# Nanobody substitutions against a Reichenbachiella tetratricopeptide repeat-containing protein

Target sequence: MKSLNILIVFVIAATFANAQNKKYIKTMESSIPTIYQAESIADLDASANKFDRIGQAEADQWEPYYYASLSYVFKAFRIEDLQAKDQILDQALVVLGKASTLSENNSEIIALQGFINMIKIGVDPGTRGQTLSPKIMADYGKALKLDPNNPRANLFMGQMLYGTAQFFGTGVDDACALVDKSIMLFESEKPASSIAPSWGLPSAQQYKKQCETALAKAETQE

Starting nanobody (VHH), numbered sequentially along the chain: QVQLQESGGGLEQPGGSLRLSCATSGVISDFNLMGWYRQAPGKQRELVATFSYFFVFNYADFVEGRFTISRDNAKNTVYLQMNGLRPEDTAVYYCHAIKKPPGTLRGDSYWGQGTQVTVSS

Folding the sequences together gives this model.
Amino acid sequence: MKSLNILIVFVIAATFANAQNKKYIKTMESSIPTIYQAESIADLDASANKFDRIGQAEADQWEPYYYASLSYVFKAFRIEDLQAKDQILDQALVVLGKASTLSENNSEIIALQGFINMIKIGVDPGTRGQTLSPKIMADYGKALKLDPNNPRANLFMGQMLYGTAQFFGTGVDDACALVDKSIMLFESEKPASSIAPSWGLPSAQQYKKQCETALAKAETQE
Amino acid sequence: QVQLQESGGGLEQPGGSLRLSCATSGVISDFNLMGWYRQAPGKQRELVATFSYFFVFNYADFVEGRFTISRDNAKNTVYLQMNGLRPEDTAVYYCHAIKKPPGTLRGDSYWGQGTQVTVSS
Repeated sequence: MKSLNILIVFVIAATFANAQNKKYIKTMESSIPTIYQAESIADLDASANKFDRIGQAEADQWEPYYYASLSYVFKAFRIEDLQAKDQILDQALVVLGKASTLSENNSEIIALQGFINMIKIGVDPGTRGQTLSPKIMADYGKALKLDPNNPRANLFMGQMLYGTAQFFGTGVDDACALVDKSIMLFESEKPASSIAPSWGLPSAQQYKKQCETALAKAETQE
Repeated sequence: QVQLQESGGGLEQPGGSLRLSCATSGVISDFNLMGWYRQAPGKQRELVATFSYFFVFNYADFVEGRFTISRDNAKNTVYLQMNGLRPEDTAVYYCHAIKKPPGTLRGDSYWGQGTQVTVSS
């Protein structure tokens, strides 16, 4: 009698937990595209707020906070005012920090953290180039150590090396090799789940075009 | 004090191509953001394509992969390669740059005079 009642309660609790997880996944699947389909800053604010609410309701899930952060990153791309852009990127880092506490040693979270800080160099390169670059390189290095096949981490490292080479007037061969690798990895990417990060291919293709121009010019000058 | 000069506009057929150029009087690596905007008759000015430091690109959705922004640091020139032109692309295209003065995060905005792009219907 007592053992049967315990088993029945256990089965009911397991079926309820499975139903809540299916609702979580379905909600995330419908919400993630709103970042990429956003037509306005208001759409990106709505996306960030929605992901933050999902993260509060799903206390052990890192993905909602990752996408709240990504919503802020896409918002920052639409902001021309450098002070406002910097403040939005700070918001992106705060929210991404919540994802970090929920998933330690996560290649995607660490890569996005480095990427946000790389954008923050662009706000004030003269001051931030030296102060942020070691942290960014450490983040990208760690993300690649954890997952050498992360297409976003390979792209972001390529972007960092490209910008650094342009700043110092050096060659872009190493940067462009990472861009090429990132495109190959994007094209073969099999995301771990339906809500895992899978964005970045259009940016990689754009960098490839820039690389082709730069490398062709260097070859003809030699 | 920064001067921006656009060139390369003109008349084109649907599906055709144009390459816009923006020559700058300053060093391109000193700019926090550079890009292209357009303004069609009776419409507000809208972003076409920008890039920031470290070549973080941003394209408007209507570009749909048809346009490519690039730069040549040695020539201090920014380009917009426009392929698959449509009548809806008819507008004045403006070069834009933001440069941060020392001691502030508020960037100064600079605009060119614009170059007309016309795509026949």

All structures and outcomes here were computed, and none was checked by experiment.

## CDR2 aromatics and CDR3 contacts

The first variant combined Y59S and K100I. In CDR2, Y59 had packed against and hydrogen-bonded to target Q206; in CDR3, K100 had touched target L82 and formed a salt bridge with D124. Predicted binding was far weaker than for the starting design. No reliable pose emerged, possibly because two polar anchors disappeared together.

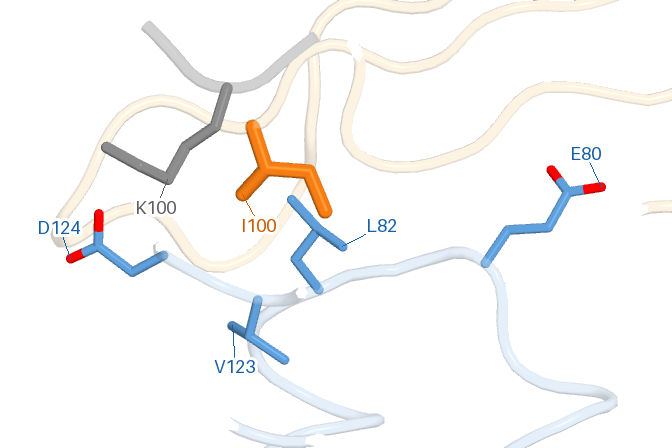
K100I overlaid on the earlier pose near target E80, L82, V123 and D124, with the old side chain gray, the new one orange and target residues blue. Each close-up shows one of several predicted models, with close polar atoms joined by dashes; the text counts only contacts that most of the models share.

Next, Y59S was paired with F54S, replacing a ring that had rested against target M118, I121, M160 and G163. The calculation strongly disfavored this variant and could not place it confidently. Serine probably left that hydrophobic patch uncovered, although losing Y59 may also have mattered.

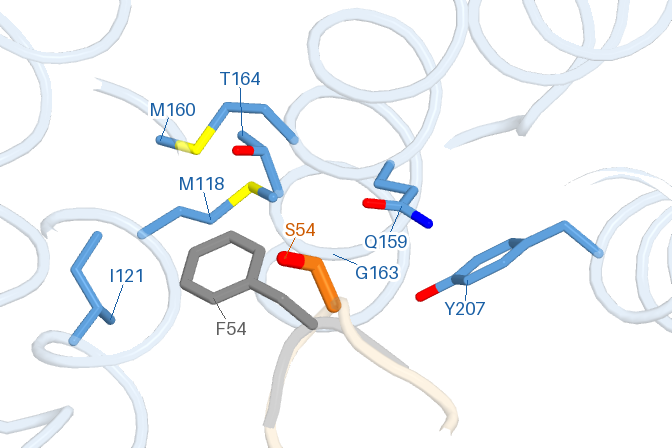
F54S beside target M118, I121, M160 and G163.

F57Y added a hydroxyl to a CDR2 ring that had leaned on target Y207. It scored below the starting design. The tyrosine lay against target F77 instead, while binder V56 lost that contact and binder K100 lost target L82, suggesting that the hydroxyl disturbed the fit.

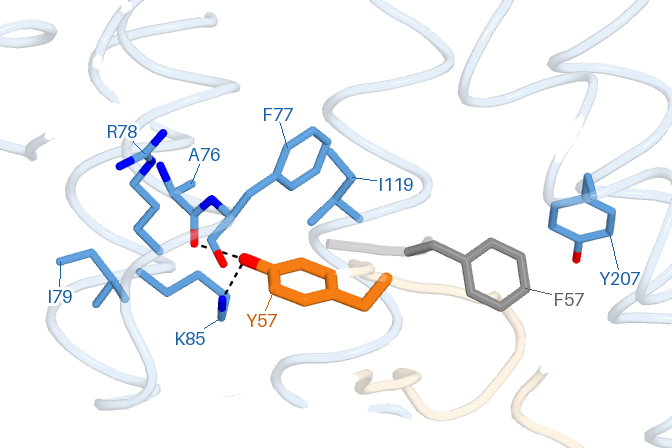
F57Y with target F77, I119 and Y207.

Y59D and H96G replaced the side chains that had met target Q206 and E80, respectively. By the model, the pair was much less likely to bind, and its pose was uncertain. Every variant lacking Y59 fared poorly, hinting that the tyrosine mattered, but none changed it alone.

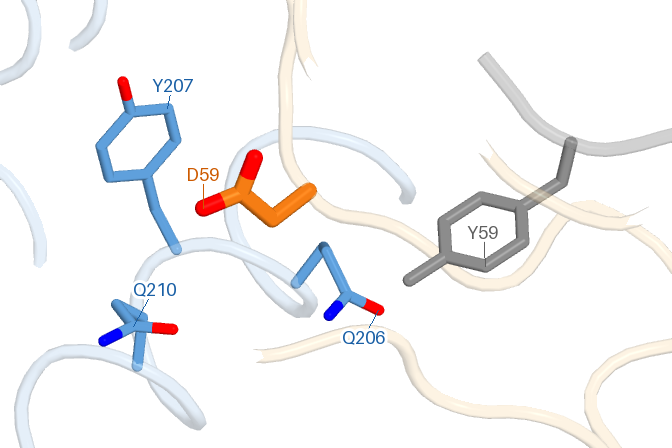
Y59D overlaid on the earlier pose near target Q206, Y207 and Q210.

F57H changed the ring beside target Y207, and L105N changed a CDR3 leucine that had contacted target Q83 and D124. Predicted binding was weaker. H57 stayed against target Y207 and added a hydrogen bond to Q210, but N105 only grazed target Q83. Lost leucine packing may have outweighed the gains, though contacts also shifted elsewhere.

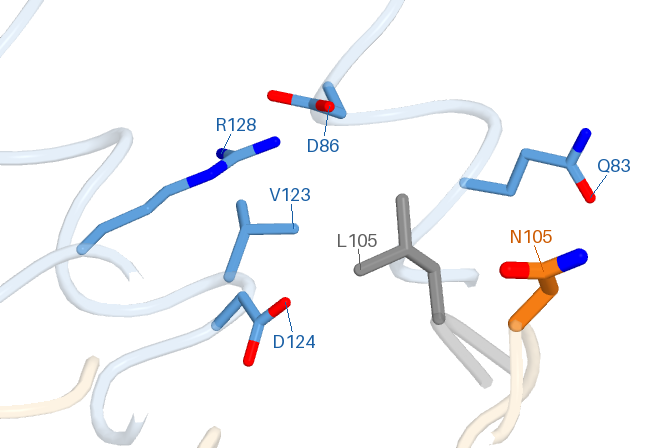
L105N near target Q83, D86, V123 and D124.

F55S came with R106Y. F55 had contacted target Y162, Q166 and Y207, with a backbone hydrogen bond to the last, whereas R106 had no steady partner. The variant scored below the starting design and gave no dependable pose. Removal of the ring was the likelier cause, but it was not isolated.

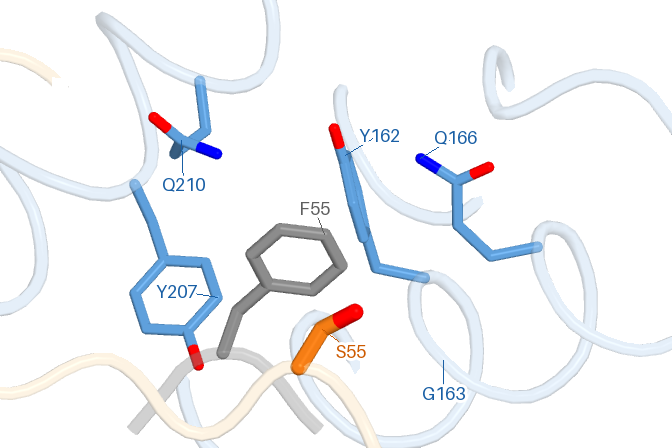
F55S near target Y162, Q166 and Y207.

## CDR1 and the surface around target E80

S29F in CDR1 and S109K in CDR3 replaced two serines that had made no lasting target contact. The calculation favored the pair, and this variant became the current lead. F29 packed against target Q166 and F167, K109 just brushed target E80, and binder H96 gained a hydrogen bond to that glutamate. The added aromatic contact plausibly helped, though neither substitution was tried separately.

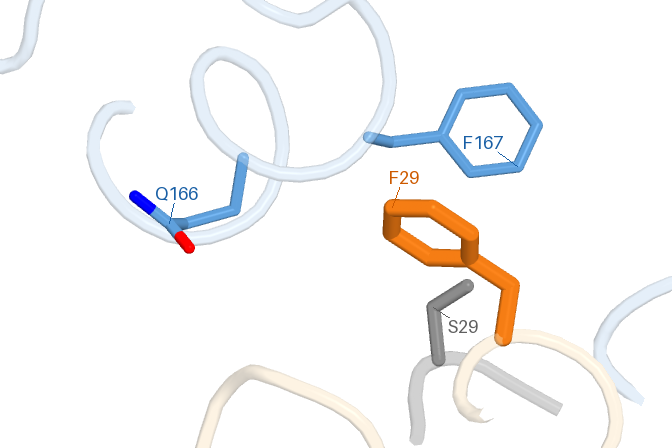
S29F beside target Q166 and F167.

N32L and L105I were then made on the current lead. In CDR1, N32 had touched target L82 and hydrogen-bonded to the backbone of G122 and V123; binder L105 had touched target Q83. Predicted binding was much weaker, with no settled pose. A leucine side chain cannot make those hydrogen bonds, which offered a likely explanation.

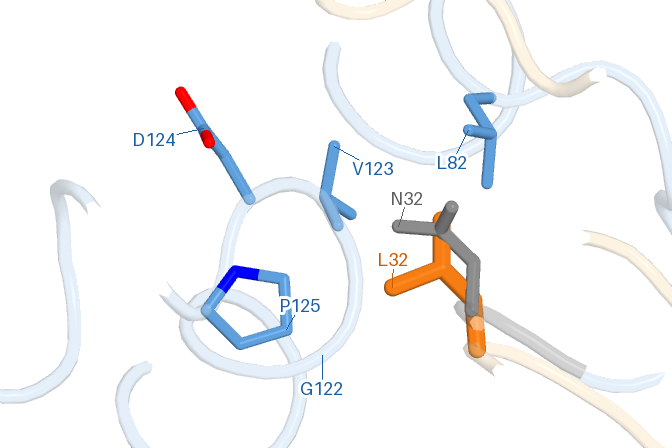
N32L near target L82, G122 and V123.

H96R exchanged the histidine that had hydrogen-bonded to target E80. The model rated this variant less likely to bind. Arginine formed a salt bridge with the glutamate, but binder F55, which in the current lead lay on target M118, I121 and M160, moved to Y162 and Y207. That shift may have cost more than the charge pair gained; the contacts did not explain why it happened.

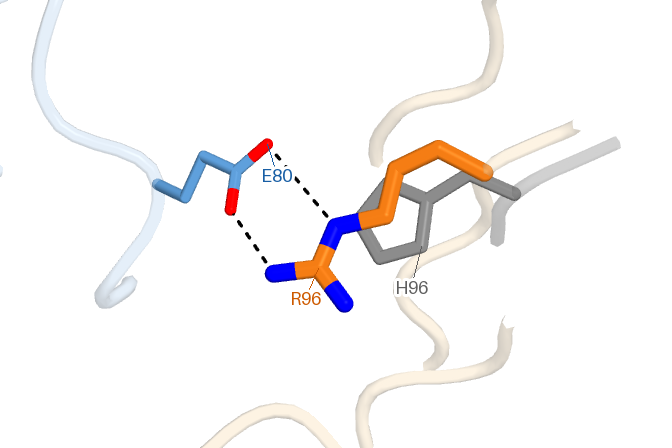
H96R beside target E80.

N32M altered the amide bonded to target G122 and V123, while F57P removed the ring against target Y207 and Q210. Together they scored far below the current lead, and the model found no convincing placement. Lost hydrogen bonds, lost aromatic packing and proline's constraint on CDR2 could each have contributed.

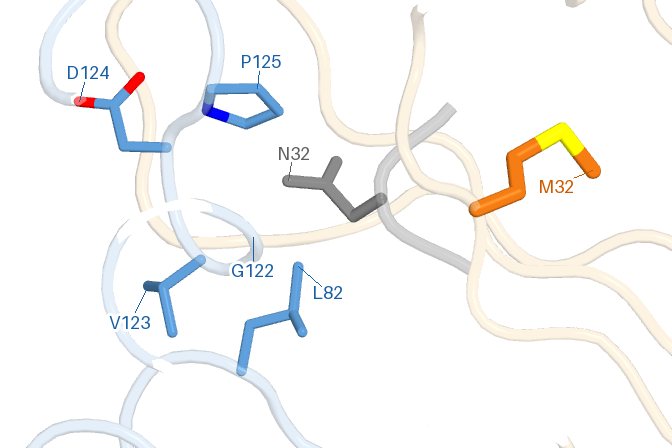
N32M near target L82, G122 and V123.

N32Y and F55Y introduced two tyrosines. N32 had held the backbone of target G122 and V123, and F55 had covered target M118, I121, M160 and G163. The variant was heavily disfavored by the calculation and lacked a trustworthy pose. A ring probably fitted poorly in place of the small amide, and a hydroxyl at position 55 may have been awkward among nonpolar neighbors.

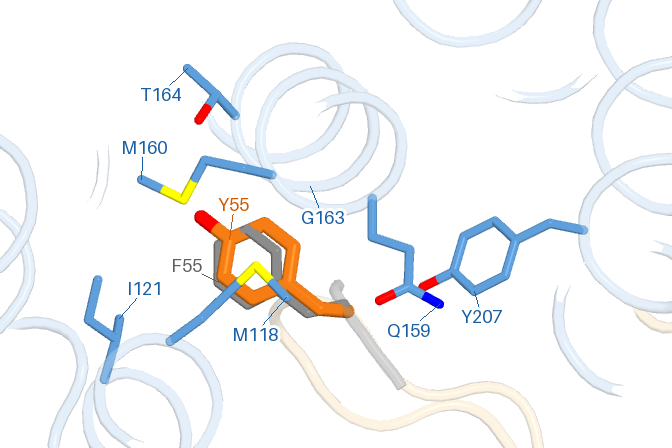
F55Y among target M118, I121, M160 and G163.

## The target patch from F115 to V123

S52F enlarged a CDR2 serine that had only just reached target K85. Predicted binding was stronger, and F52 was carried forward in the current lead. Its ring contacted target L82, K85, I119, G122 and V123, apparently filling a largely hydrophobic space that serine had left open.

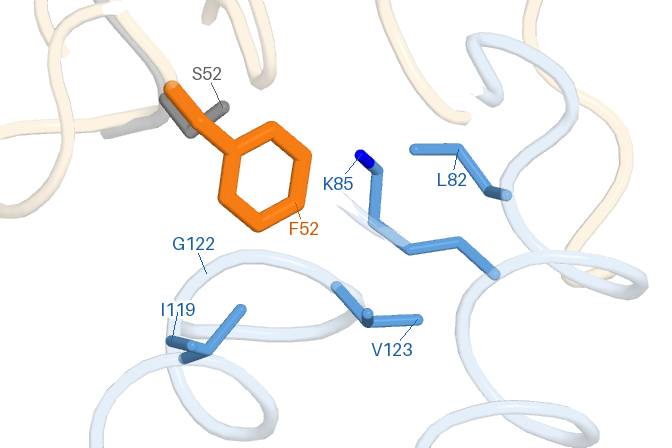
S52F with target L82, K85, I119, G122 and V123.

N32W was combined with V56M, replacing the amide at target G122 and V123 and a valine that had sat against target F77 and I119. By the model, this variant was far less likely to bind, and no clear pose was found. All four replacements of N32 were larger and fared much worse, suggesting a need for its compact amide, although each came with a second substitution.

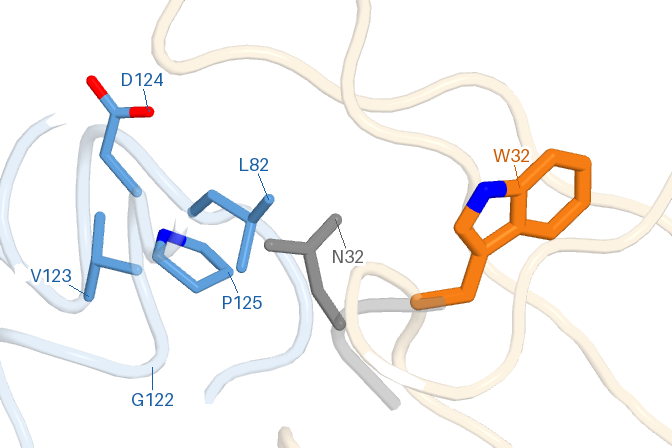
N32W near target L82, G122, V123 and P125.

F55L and G107K followed. F55 had packed against target M118, I121 and M160, with backbone hydrogen bonds to Q159 and Y207; in CDR3, G107 had skimmed target L82. The pair scored far below the current lead. L55 retained only target M118 and the bond to Q159. K107 contacted target L82 and formed a salt bridge with D81, but binder K100 and L105 lost their packing against target D124 and Q83, respectively. The long lysine may have unsettled CDR3 while leucine covered less of the patch.

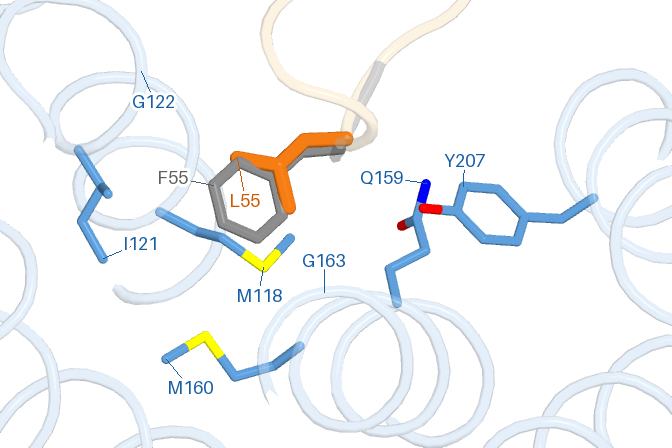
F55L near target M118, I121, Q159 and M160.

F55V and G107S replaced the same ring on target M118, I121 and M160 and the same glycine beside L82. The calculation favored this variant over the current lead, and both substitutions were kept. V55 packed against target F115, M118 and I119 and retained the backbone bond to Q159, while S107 hydrogen-bonded to the backbone of target L82. Binder F54 gained target M118, and binder L105 gained target V123. The compact, branched valine may have shared the patch well with F54, but the contrast with leucine could equally have arisen at position 107.

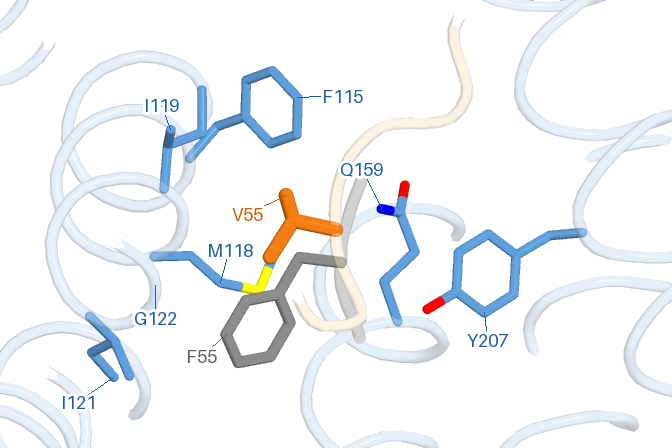
F55V near target F115, M118, I119 and Q159.

## The whole interface

The best design carried S29F, S52F, F55V, G107S and S109K. It scored far above the starting design, with a confidently predicted interface.

Final sequence: QVQLQESGGGLEQPGGSLRLSCATSGVIFDFNLMGWYRQAPGKQRELVATFFYFVVFNYADFVEGRFTISRDNAKNTVYLQMNGLRPEDTAVYYCHAIKKPPGTLRSDKYWGQGTQVTVSS

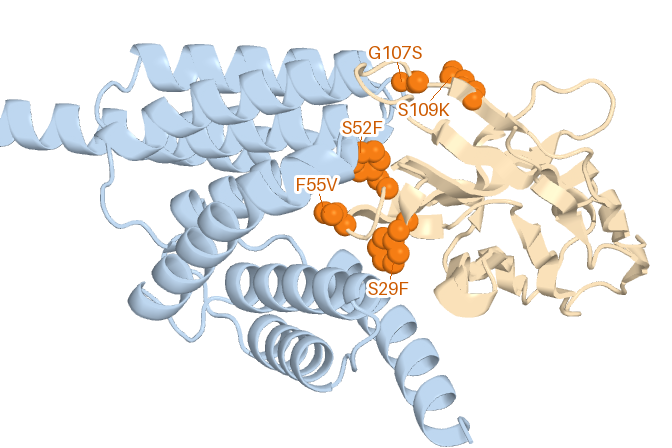
The final complex, with the target pale blue, the binder pale orange and side chains that differ from the start as orange spheres.

The predictions favored a hydrophobic CDR2: binder F52 between target L82 and V123, F54 on target M118 and M160, V55 and V56 around target I119, and F57 against target Y207. The ring at position 52 had the clearest support, since it was introduced alone. An aromatic at binder position 29, valine at 55 and serine at 107 were each favored as part of a pair.

Around this core, the favored designs kept specific polar contacts: binder N32 with the backbone of target G122 and V123, Y59 with target Q206, H96 with target E80, and K100 with target D124. The calculation disfavored variants that enlarged binder N32, put serine at 54 or 55, or replaced F57 or Y59, though most of that evidence came from paired substitutions. New salt bridges from long basic side chains at binder positions 96 and 107 were not enough to strengthen predicted binding where existing packing was lost.